A binder for this site on esterase YqiA from Shewanellaceae faces a mixed chemical problem. It must satisfy the backbone hydrogen-bonding groups along a strand edge, cover the nonpolar side chains nearby, and accommodate the charged residues on either side.

Target sequence: MLLYIHGFNSSPQSDKARVTAEYLRTHYPQLAFFQPQLPSSPIAAIALLEEICVEAIAEGESLAFIGSSLGGYYSSYLAERFGGLAVLVNPAIKPFELFEQFVGPQYNPYTDEHYHLSINDKADIAKYDTKVINHPERFLVLLQTGDEVLDYRQALHKYHHCALYCQPGGDHSFVGYQQHLTKICQFLKLD

Starting minibinder, 63 residues: MKKKTIKGPLTVEEILELQDKYDLPKFTKEEIEEIGSNNVEVEISESGKSITMYTDEAAELFN

Predicted complex (target, then binder):
Amino acid sequence: MLLYIHGFNSSPQSDKARVTAEYLRTHYPQLAFFQPQLPSSPIAAIALLEEICVEAIAEGESLAFIGSSLGGYYSSYLAERFGGLAVLVNPAIKPFELFEQFVGPQYNPYTDEHYHLSINDKADIAKYDTKVINHPERFLVLLQTGDEVLDYRQALHKYHHCALYCQPGGDHSFVGYQQHLTKICQFLKLD
Amino acid sequence: MKKKTIKGPLTVEEILELQDKYDLPKFTKEEIEEIGSNNVEVEISESGKSITMYTDEAAELFN
Repeated sequence: MLLYIHGFNSSPQSDKARVTAEYLRTHYPQLAFFQPQLPSSPIAAIALLEEICVEAIAEGESLAFIGSSLGGYYSSYLAERFGGLAVLVNPAIKPFELFEQFVGPQYNPYTDEHYHLSINDKADIAKYDTKVINHPERFLVLLQTGDEVLDYRQALHKYHHCALYCQPGGDHSFVGYQQHLTKICQFLKLD
Repeated sequence: MKKKTIKGPLTVEEILELQDKYDLPKFTKEEIEEIGSNNVEVEISESGKSITMYTDEAAELFN
């Protein structure tokens, strides 16, 4: 089973999520592929993701992850806890340090949800910090140095023992993401 | 054109000179130093429009 995990205030309706789904439908039509809309609450989001992983394992399926931004942060936690291979696209490293800047009213433009991000959400999301990468072979990390939201050097330092793939410029959305789907699927062993 | 893959080790200057041969978004010298050029491969895409630095671990996946 492959799990696509979207980022903060995002959706399975995002460009990266949609092009991923289309590619997999064309090239891996029998693959169990799941891309849930995450609840805005970090506790609720990770609980949903954990339930999906537990159910897939109970059915005897191997796990694979594609995580974008905040979804990359969650993917590292899930891959270390449950096993499987993960591709991380401009991953967030310490989103709990950023959450103080985003405390207050929030809006998800994909779901039209208005909600509040609180200081308690910082503490909640910090519980899933993978401080040490114990299984560096599980990760392929895709970085663009032009990411205007996240400092690519944080991911470079955390994942420097992993397979890393870095491009100059670009942005947080990962310009040209679709071009990498062949390599992503090769790493995830989706044959 | 076919993609081009150049195996490391490469100097920072060699990477700067390589990317200058193409019309693509370029690494700064500082970025190449942060990534580290000793255990990387460099790829120029088939279109000649992108450059990628990737670790030896990633290289076996893509070559």

All structures and changes in binding here are computed, not measured. Each trial mutates the best design so far, called the reference. Residues numbered up to 63 are the binder's, and those from 140 upward are the target's.

Trial 1. Binder Lys26, in a loop, grazes target Pro168, while Tyr54, on the binder's third strand, rests against Tyr165. Does K26V/Y54V strengthen or weaken the complex?

Prediction: It weakens it greatly, and no reliable bound arrangement emerges. Losing the aromatic contact may matter, but the two mutations are not tested separately.

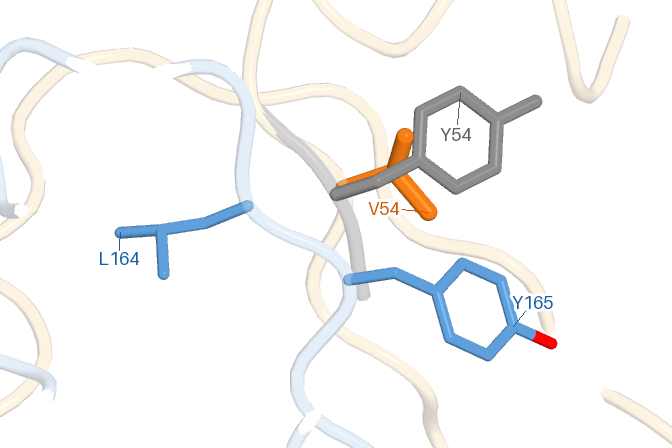
Y54V beside target Leu164 and Tyr165, with the old side chain gray, the new one orange and the target's residues blue. Here and below, any dashes link polar atoms that lie close in one sampled model; only those that persist from model to model count as bonds in the text.

Trial 2. Binder Glu31 touches and hydrogen-bonds to target Thr145, and Phe62 lies against Leu140 and Lys183. What happens to binding on introducing E31L/F62Y?

Prediction: Binding decreases sharply, and the binder cannot be placed with confidence. Leucine's side chain cannot hydrogen-bond, and tyrosine brings a hydroxyl to a largely nonpolar contact; either could be costly.

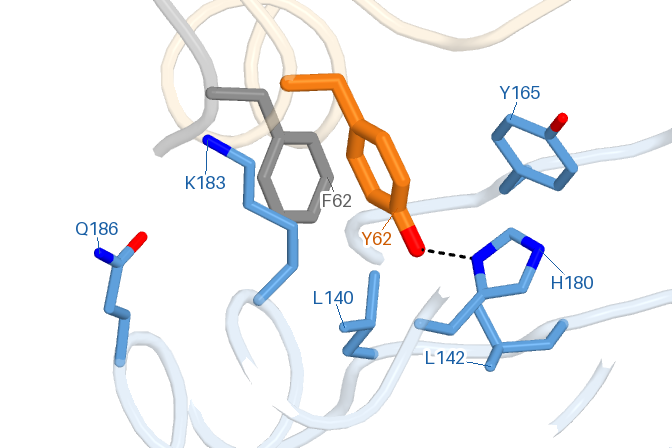
F62Y among target Leu140, Tyr165, Lys183 and Gln186.

Trial 3. Binder Met53 pairs its backbone with target Cys166. Just past that strand, Thr55 pairs with and rests on Leu164, its hydroxyl bonding to the backbone of Cys162 and Leu164. How does M53Y/T55F affect recognition of the target?

Prediction: Recognition suffers badly, leaving no trustworthy model of the complex. The rings may crowd a stretch where the backbones need to approach closely.

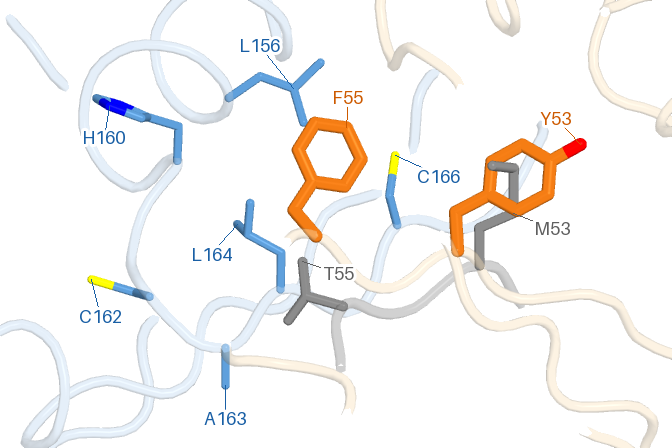
M53Y/T55F near target Cys162, Leu164 and Cys166.

Trial 4. Glu34, on the binder's second helix, leans on target Arg153, and Met53 pairs with Cys166. How does E34K/M53E look for binding?

Prediction: Very poor; binding deteriorates steeply, with no dependable bound structure. Lysine may be repelled by Arg153, and glutamate may be hard to bury beside the paired strands.

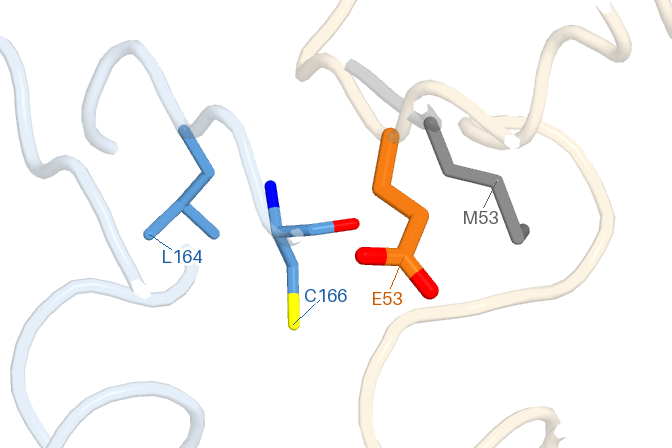
M53E beside target Leu164 and Cys166.

Trial 5. Glu43, on the binder's second strand, forms a salt bridge with target Lys183, and Thr55 bonds to Cys162 and Leu164. Suppose E43F/T55V were present. Would this be a poorer binder?

Prediction: No, about as good as before, and the starting design remains the reference. Phe43 finds no lasting partner, Val55 keeps only the backbone pairing with Leu164, and Phe62 leaves Leu140. Apparently neither the salt bridge nor the hydroxyl is indispensable, at least when the replacement at 55 has threonine's shape.

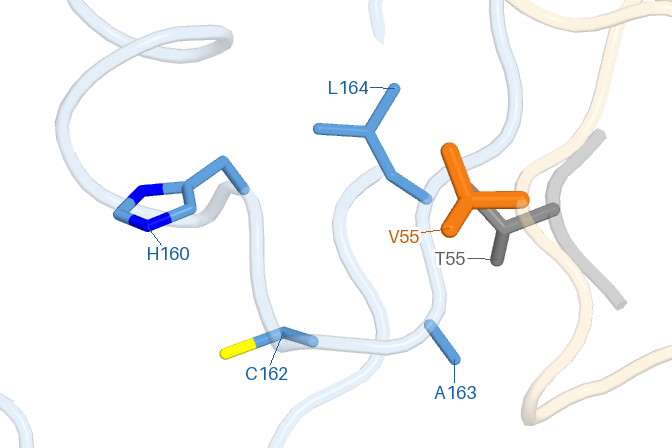
T55V near target His160, Cys162, Ala163 and Leu164.

Trial 6. Binder Met53 and Thr55 hold the target backbone at Cys166, Leu164 and Cys162. Does M53A/T55Y do anything to binding at all?

Prediction: Yes, it weakens it. Both positions keep their backbone pairing, and Tyr55 lies against Leu156, His160 and Leu164, but threonine's side-chain hydrogen bonds are gone. Binder Ile35 also leaves Cys166, Glu43 loses its salt bridge, and Thr52 loses its hydrogen bond to Gln167. Fitting the ring, or trimming methionine, may shift the wider interface.

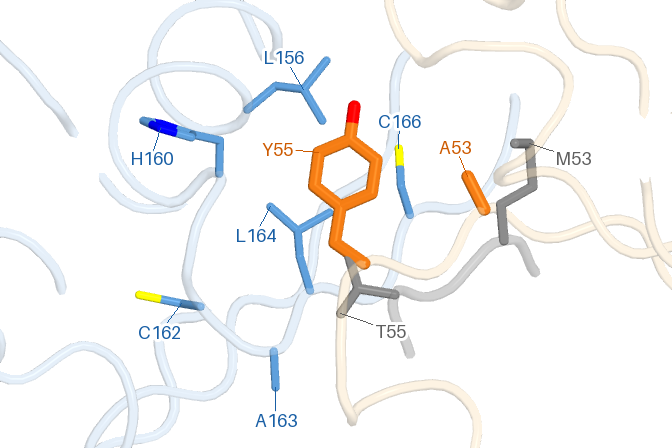
M53A/T55Y with target Leu156, His160, Leu164 and Cys166.

Trial 7. Binder loop residue Phe27 covers target Thr145, Cys166, Gln167 and Pro168, while Thr55 bonds to Cys162 and Leu164. Does F27H/T55S strengthen or weaken the complex?

Prediction: It strengthens it, and this design becomes the reference. His27 keeps the ring's contacts except Thr145. Ser55 retains threonine's hydrogen bonds without nestling against Leu164. Binder Glu57 gains His161, while the Glu43 salt bridge and the contact between Phe62 and Leu140 disappear. Serine may supply the hydroxyl with less crowding, though neither mutation can be credited alone.

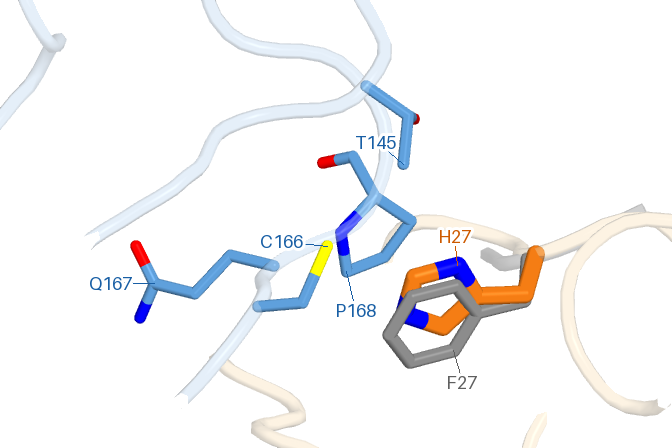
F27H against target Thr145, Cys166, Gln167 and Pro168.

Trial 8. In the new reference, binder Glu34 forms a salt bridge with target Arg153, and Ile51, on the third strand, touches Pro168. What happens to binding with E34N/I51S?

Prediction: Binding drops greatly, and no convincing placement is found. Asparagine lacks the charge and serine lacks the nonpolar bulk, so either lost interaction could be responsible.

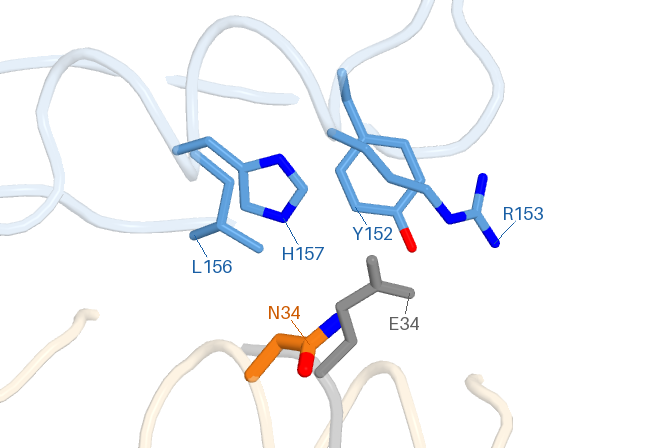
E34N laid onto the reference pose, near target Tyr152, Arg153 and Leu156.

Trial 9. Binder Glu34 pairs with target Arg153, and Ser55 bonds to the backbone of Cys162 and Leu164. What is the effect of E34Y/S55I on recognition?

Prediction: Recognition suffers severely, and the bound geometry is uncertain. Since valine is tolerated at 55 in trial 5, losing the hydroxyl seems an incomplete explanation. The missing charge at 34 or the added bulk at either position may matter more.

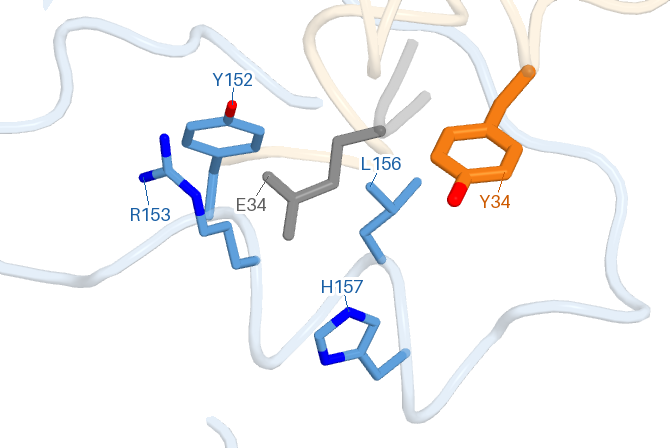
E34Y laid onto the reference pose, near target Arg153, Leu156 and His157.

Trial 10. Binder Ile35, on the second helix, contacts target Leu156 and Cys166. Strand residue Thr52 touches Tyr165 and Gln167, hydrogen-bonding to the latter. How does I35V/T52D look for binding?

Prediction: Poor; binding deteriorates. Both new residues keep the same partners, and Phe62 even regains Leu140, so the contacts do not explain the result. Aspartate's low preference for strands, or the cost of stripping water from its charge, may contribute.

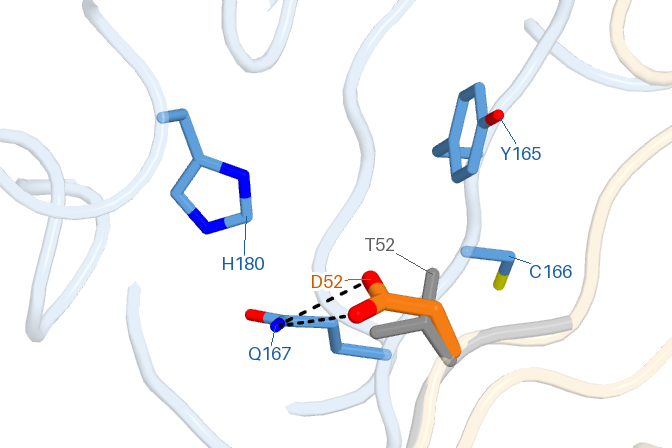
T52D beside target Tyr165, Cys166, Gln167 and His180.

Trial 11. Binder His27 sits against target Cys166, Gln167 and Pro168, and Glu31 touches Thr145. Suppose H27F/E31Q were present. Would the binder become poorer?

Prediction: No, a better one, and it becomes the reference, with Ser55 retained. The restored Phe27 reaches Thr145 again, Gln31 still touches Thr145, and Phe62 gains Leu140 and Gln186. Phenylalanine may cover this patch more fully, and a neutral amide may be easier to bury than a carboxylate, but their shares are unresolved.

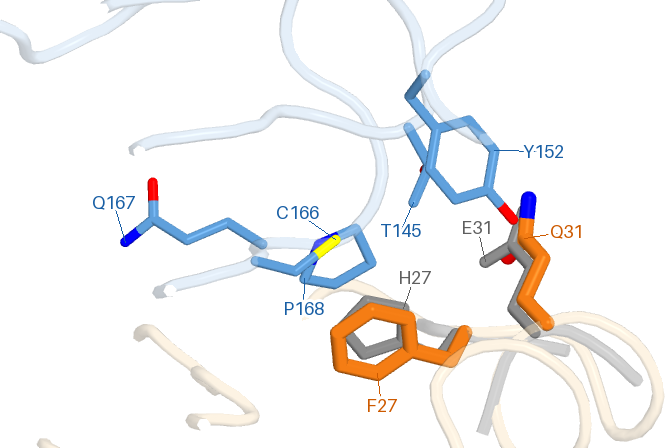
H27F/E31Q with target Thr145, Cys166, Gln167 and Pro168.

Trial 12. Binder Ile35 lies against target Leu156 and Cys166, and Met53 pairs with the Cys166 backbone. Does I35V/M53L do anything to binding?

Prediction: Not really, it is neutral, and the reference stands. Both positions keep their contacts. Binder Tyr54 gains Lys183 and Ala58 gains Leu164, while Phe62 loses Phe187. These conservative nonpolar swaps appear tolerable, which points toward T52D as the likelier liability in trial 10.

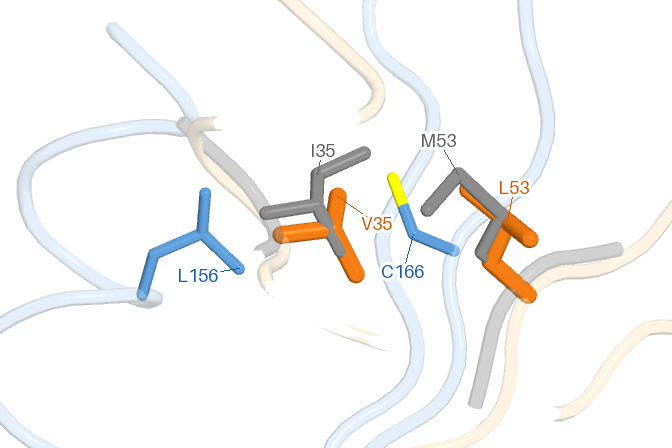
I35V/M53L beside target Leu156 and Cys166.

Trial 13. Asp20, on the binder's first helix, has no persistent target contact, whereas Met53 pairs with Cys166. Does D20E/M53L strengthen or weaken the complex?

Prediction: It does neither. Glu20 stays out of the interface, and Leu53 keeps the hydrogen bond, as is reasonable for an interaction made by the backbone.

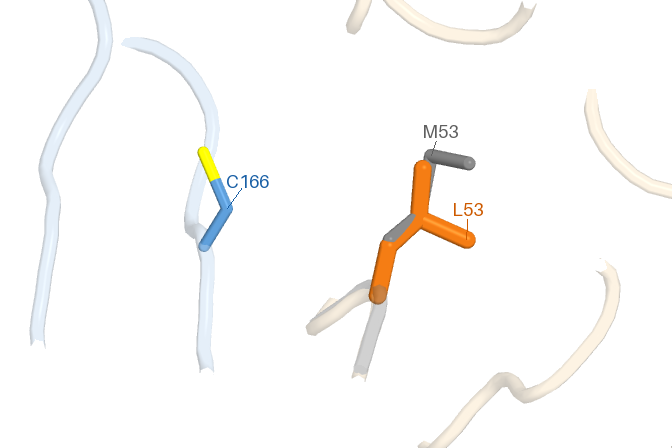
M53L next to target Cys166.

Trial 14. Binder loop residue Asn38 has no regular partner on the target, and Met53 bonds to Cys166. What happens to binding on introducing N38D/M53L?

Prediction: Binding decreases. Asp38 remains unengaged, Leu53 keeps the pairing, and Ile35 gains Tyr152. Nothing in these contacts accounts for the decline.

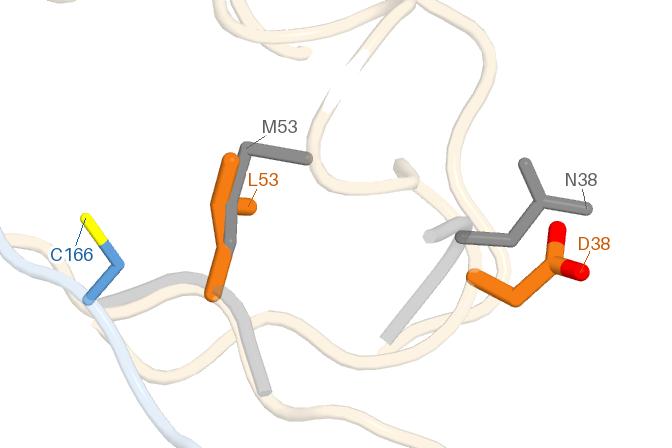
N38D/M53L, with target Cys166 drawn.

Trial 15. Thr11, in a binder loop, makes no sustained contact with the target, while Met53 pairs with Cys166. How does T11S/M53L affect recognition?

Prediction: Recognition looks essentially the same. Ser11 picks up no partner and Leu53 preserves the backbone bond, again suggesting that leucine is an acceptable stand-in.

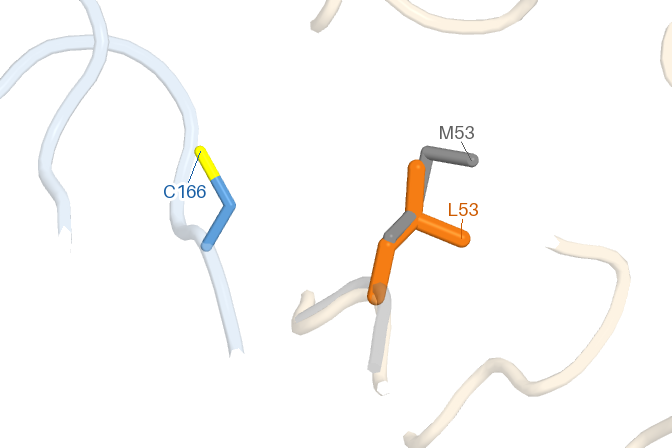
M53L alongside target Cys166.

Trial 16. Binder Lys26 brushes target Pro168, and Glu34 rests against Arg153 in a salt bridge. How does K26I/E34S look for binding?

Prediction: Very poor; binding deteriorates greatly. Ile26 only skims Thr145, Ser34 has just a marginal contact with His160, and Phe27 loses Thr145. Loss of the salt bridge is a plausible cause, although trial 1 also replaces Lys26 with a branched nonpolar residue and fares badly.

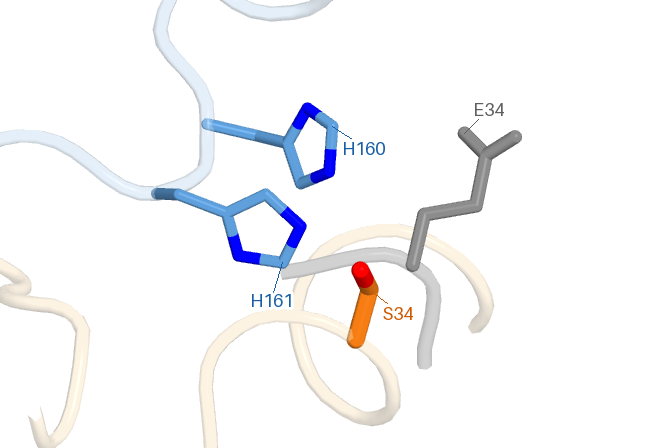
E34S near target His160 and His161, with the reference binder laid onto the new pose.

Trial 17. Neither Thr11 nor Asn38, both in binder loops, engages the target consistently. Suppose T11S/N38D were present. Would this be a poorer binder?

Prediction: No, about as good as before, and the reference is kept. Neither new residue forms a lasting contact. Since N38D and M53L are each tolerated in other pairs, the decline in trial 14 may reflect their combination or uncertainty in the prediction.

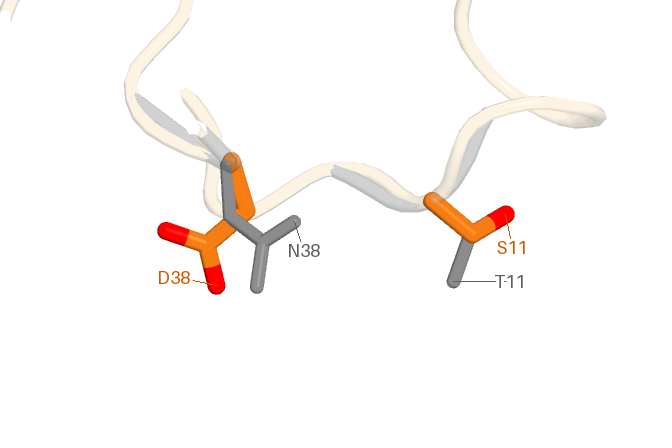
T11S/N38D, with no target residue near enough to draw.

The best design overall comes from trial 11. It differs from the start by E31Q/T55S, position 27 having returned to phenylalanine, and is predicted to bind far better, with a confidently modelled interface.

Final sequence: MKKKTIKGPLTVEEILELQDKYDLPKFTKEQIEEIGSNNVEVEISESGKSITMYSDEAAELFN

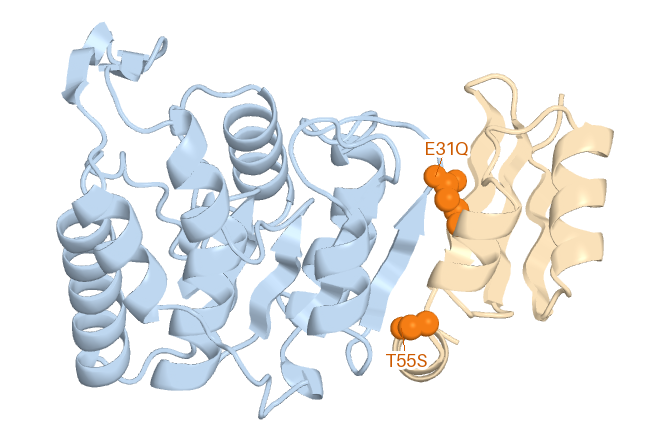
The whole final complex, with the target pale blue, the binder pale orange and the E31Q/T55S side chains as orange spheres.

The predictions favor a binder that pairs with the target's strand edge, joining the backbone at position 53 to Cys166 and at 55 to Leu164. Methionine suits 53, and leucine is usually tolerated. At 55 they favor a small side chain, with serine's hydroxyl reaching the backbone of Cys162 and Leu164. Alongside that serine, they favor neutral Gln31 against Thr145, acidic Glu34 opposite Arg153, and Thr52 hydrogen-bonded to Gln167.

Nonpolar contacts surround this polar core in the favored model. Binder Phe27 covers Thr145 and Cys166 through Pro168, Ile35 meets Leu156 and Cys166, Ile51 meets Pro168, and Tyr54 rests on Tyr165. On the last helix, Glu57 and Ala58 sit over Ala163, while Leu61 and Phe62 cover Phe187, with Phe62 also reaching Leu140.

The predictions disfavor designs that remove the acid at 34, put something larger than valine at 55, add a negative charge at 52 or 53, or shrink 51 or 54. Designs with a branched nonpolar residue at 26, or with E31L/F62Y, also fare badly. Because every trial changes two residues, these cautions apply most firmly to the combinations tested.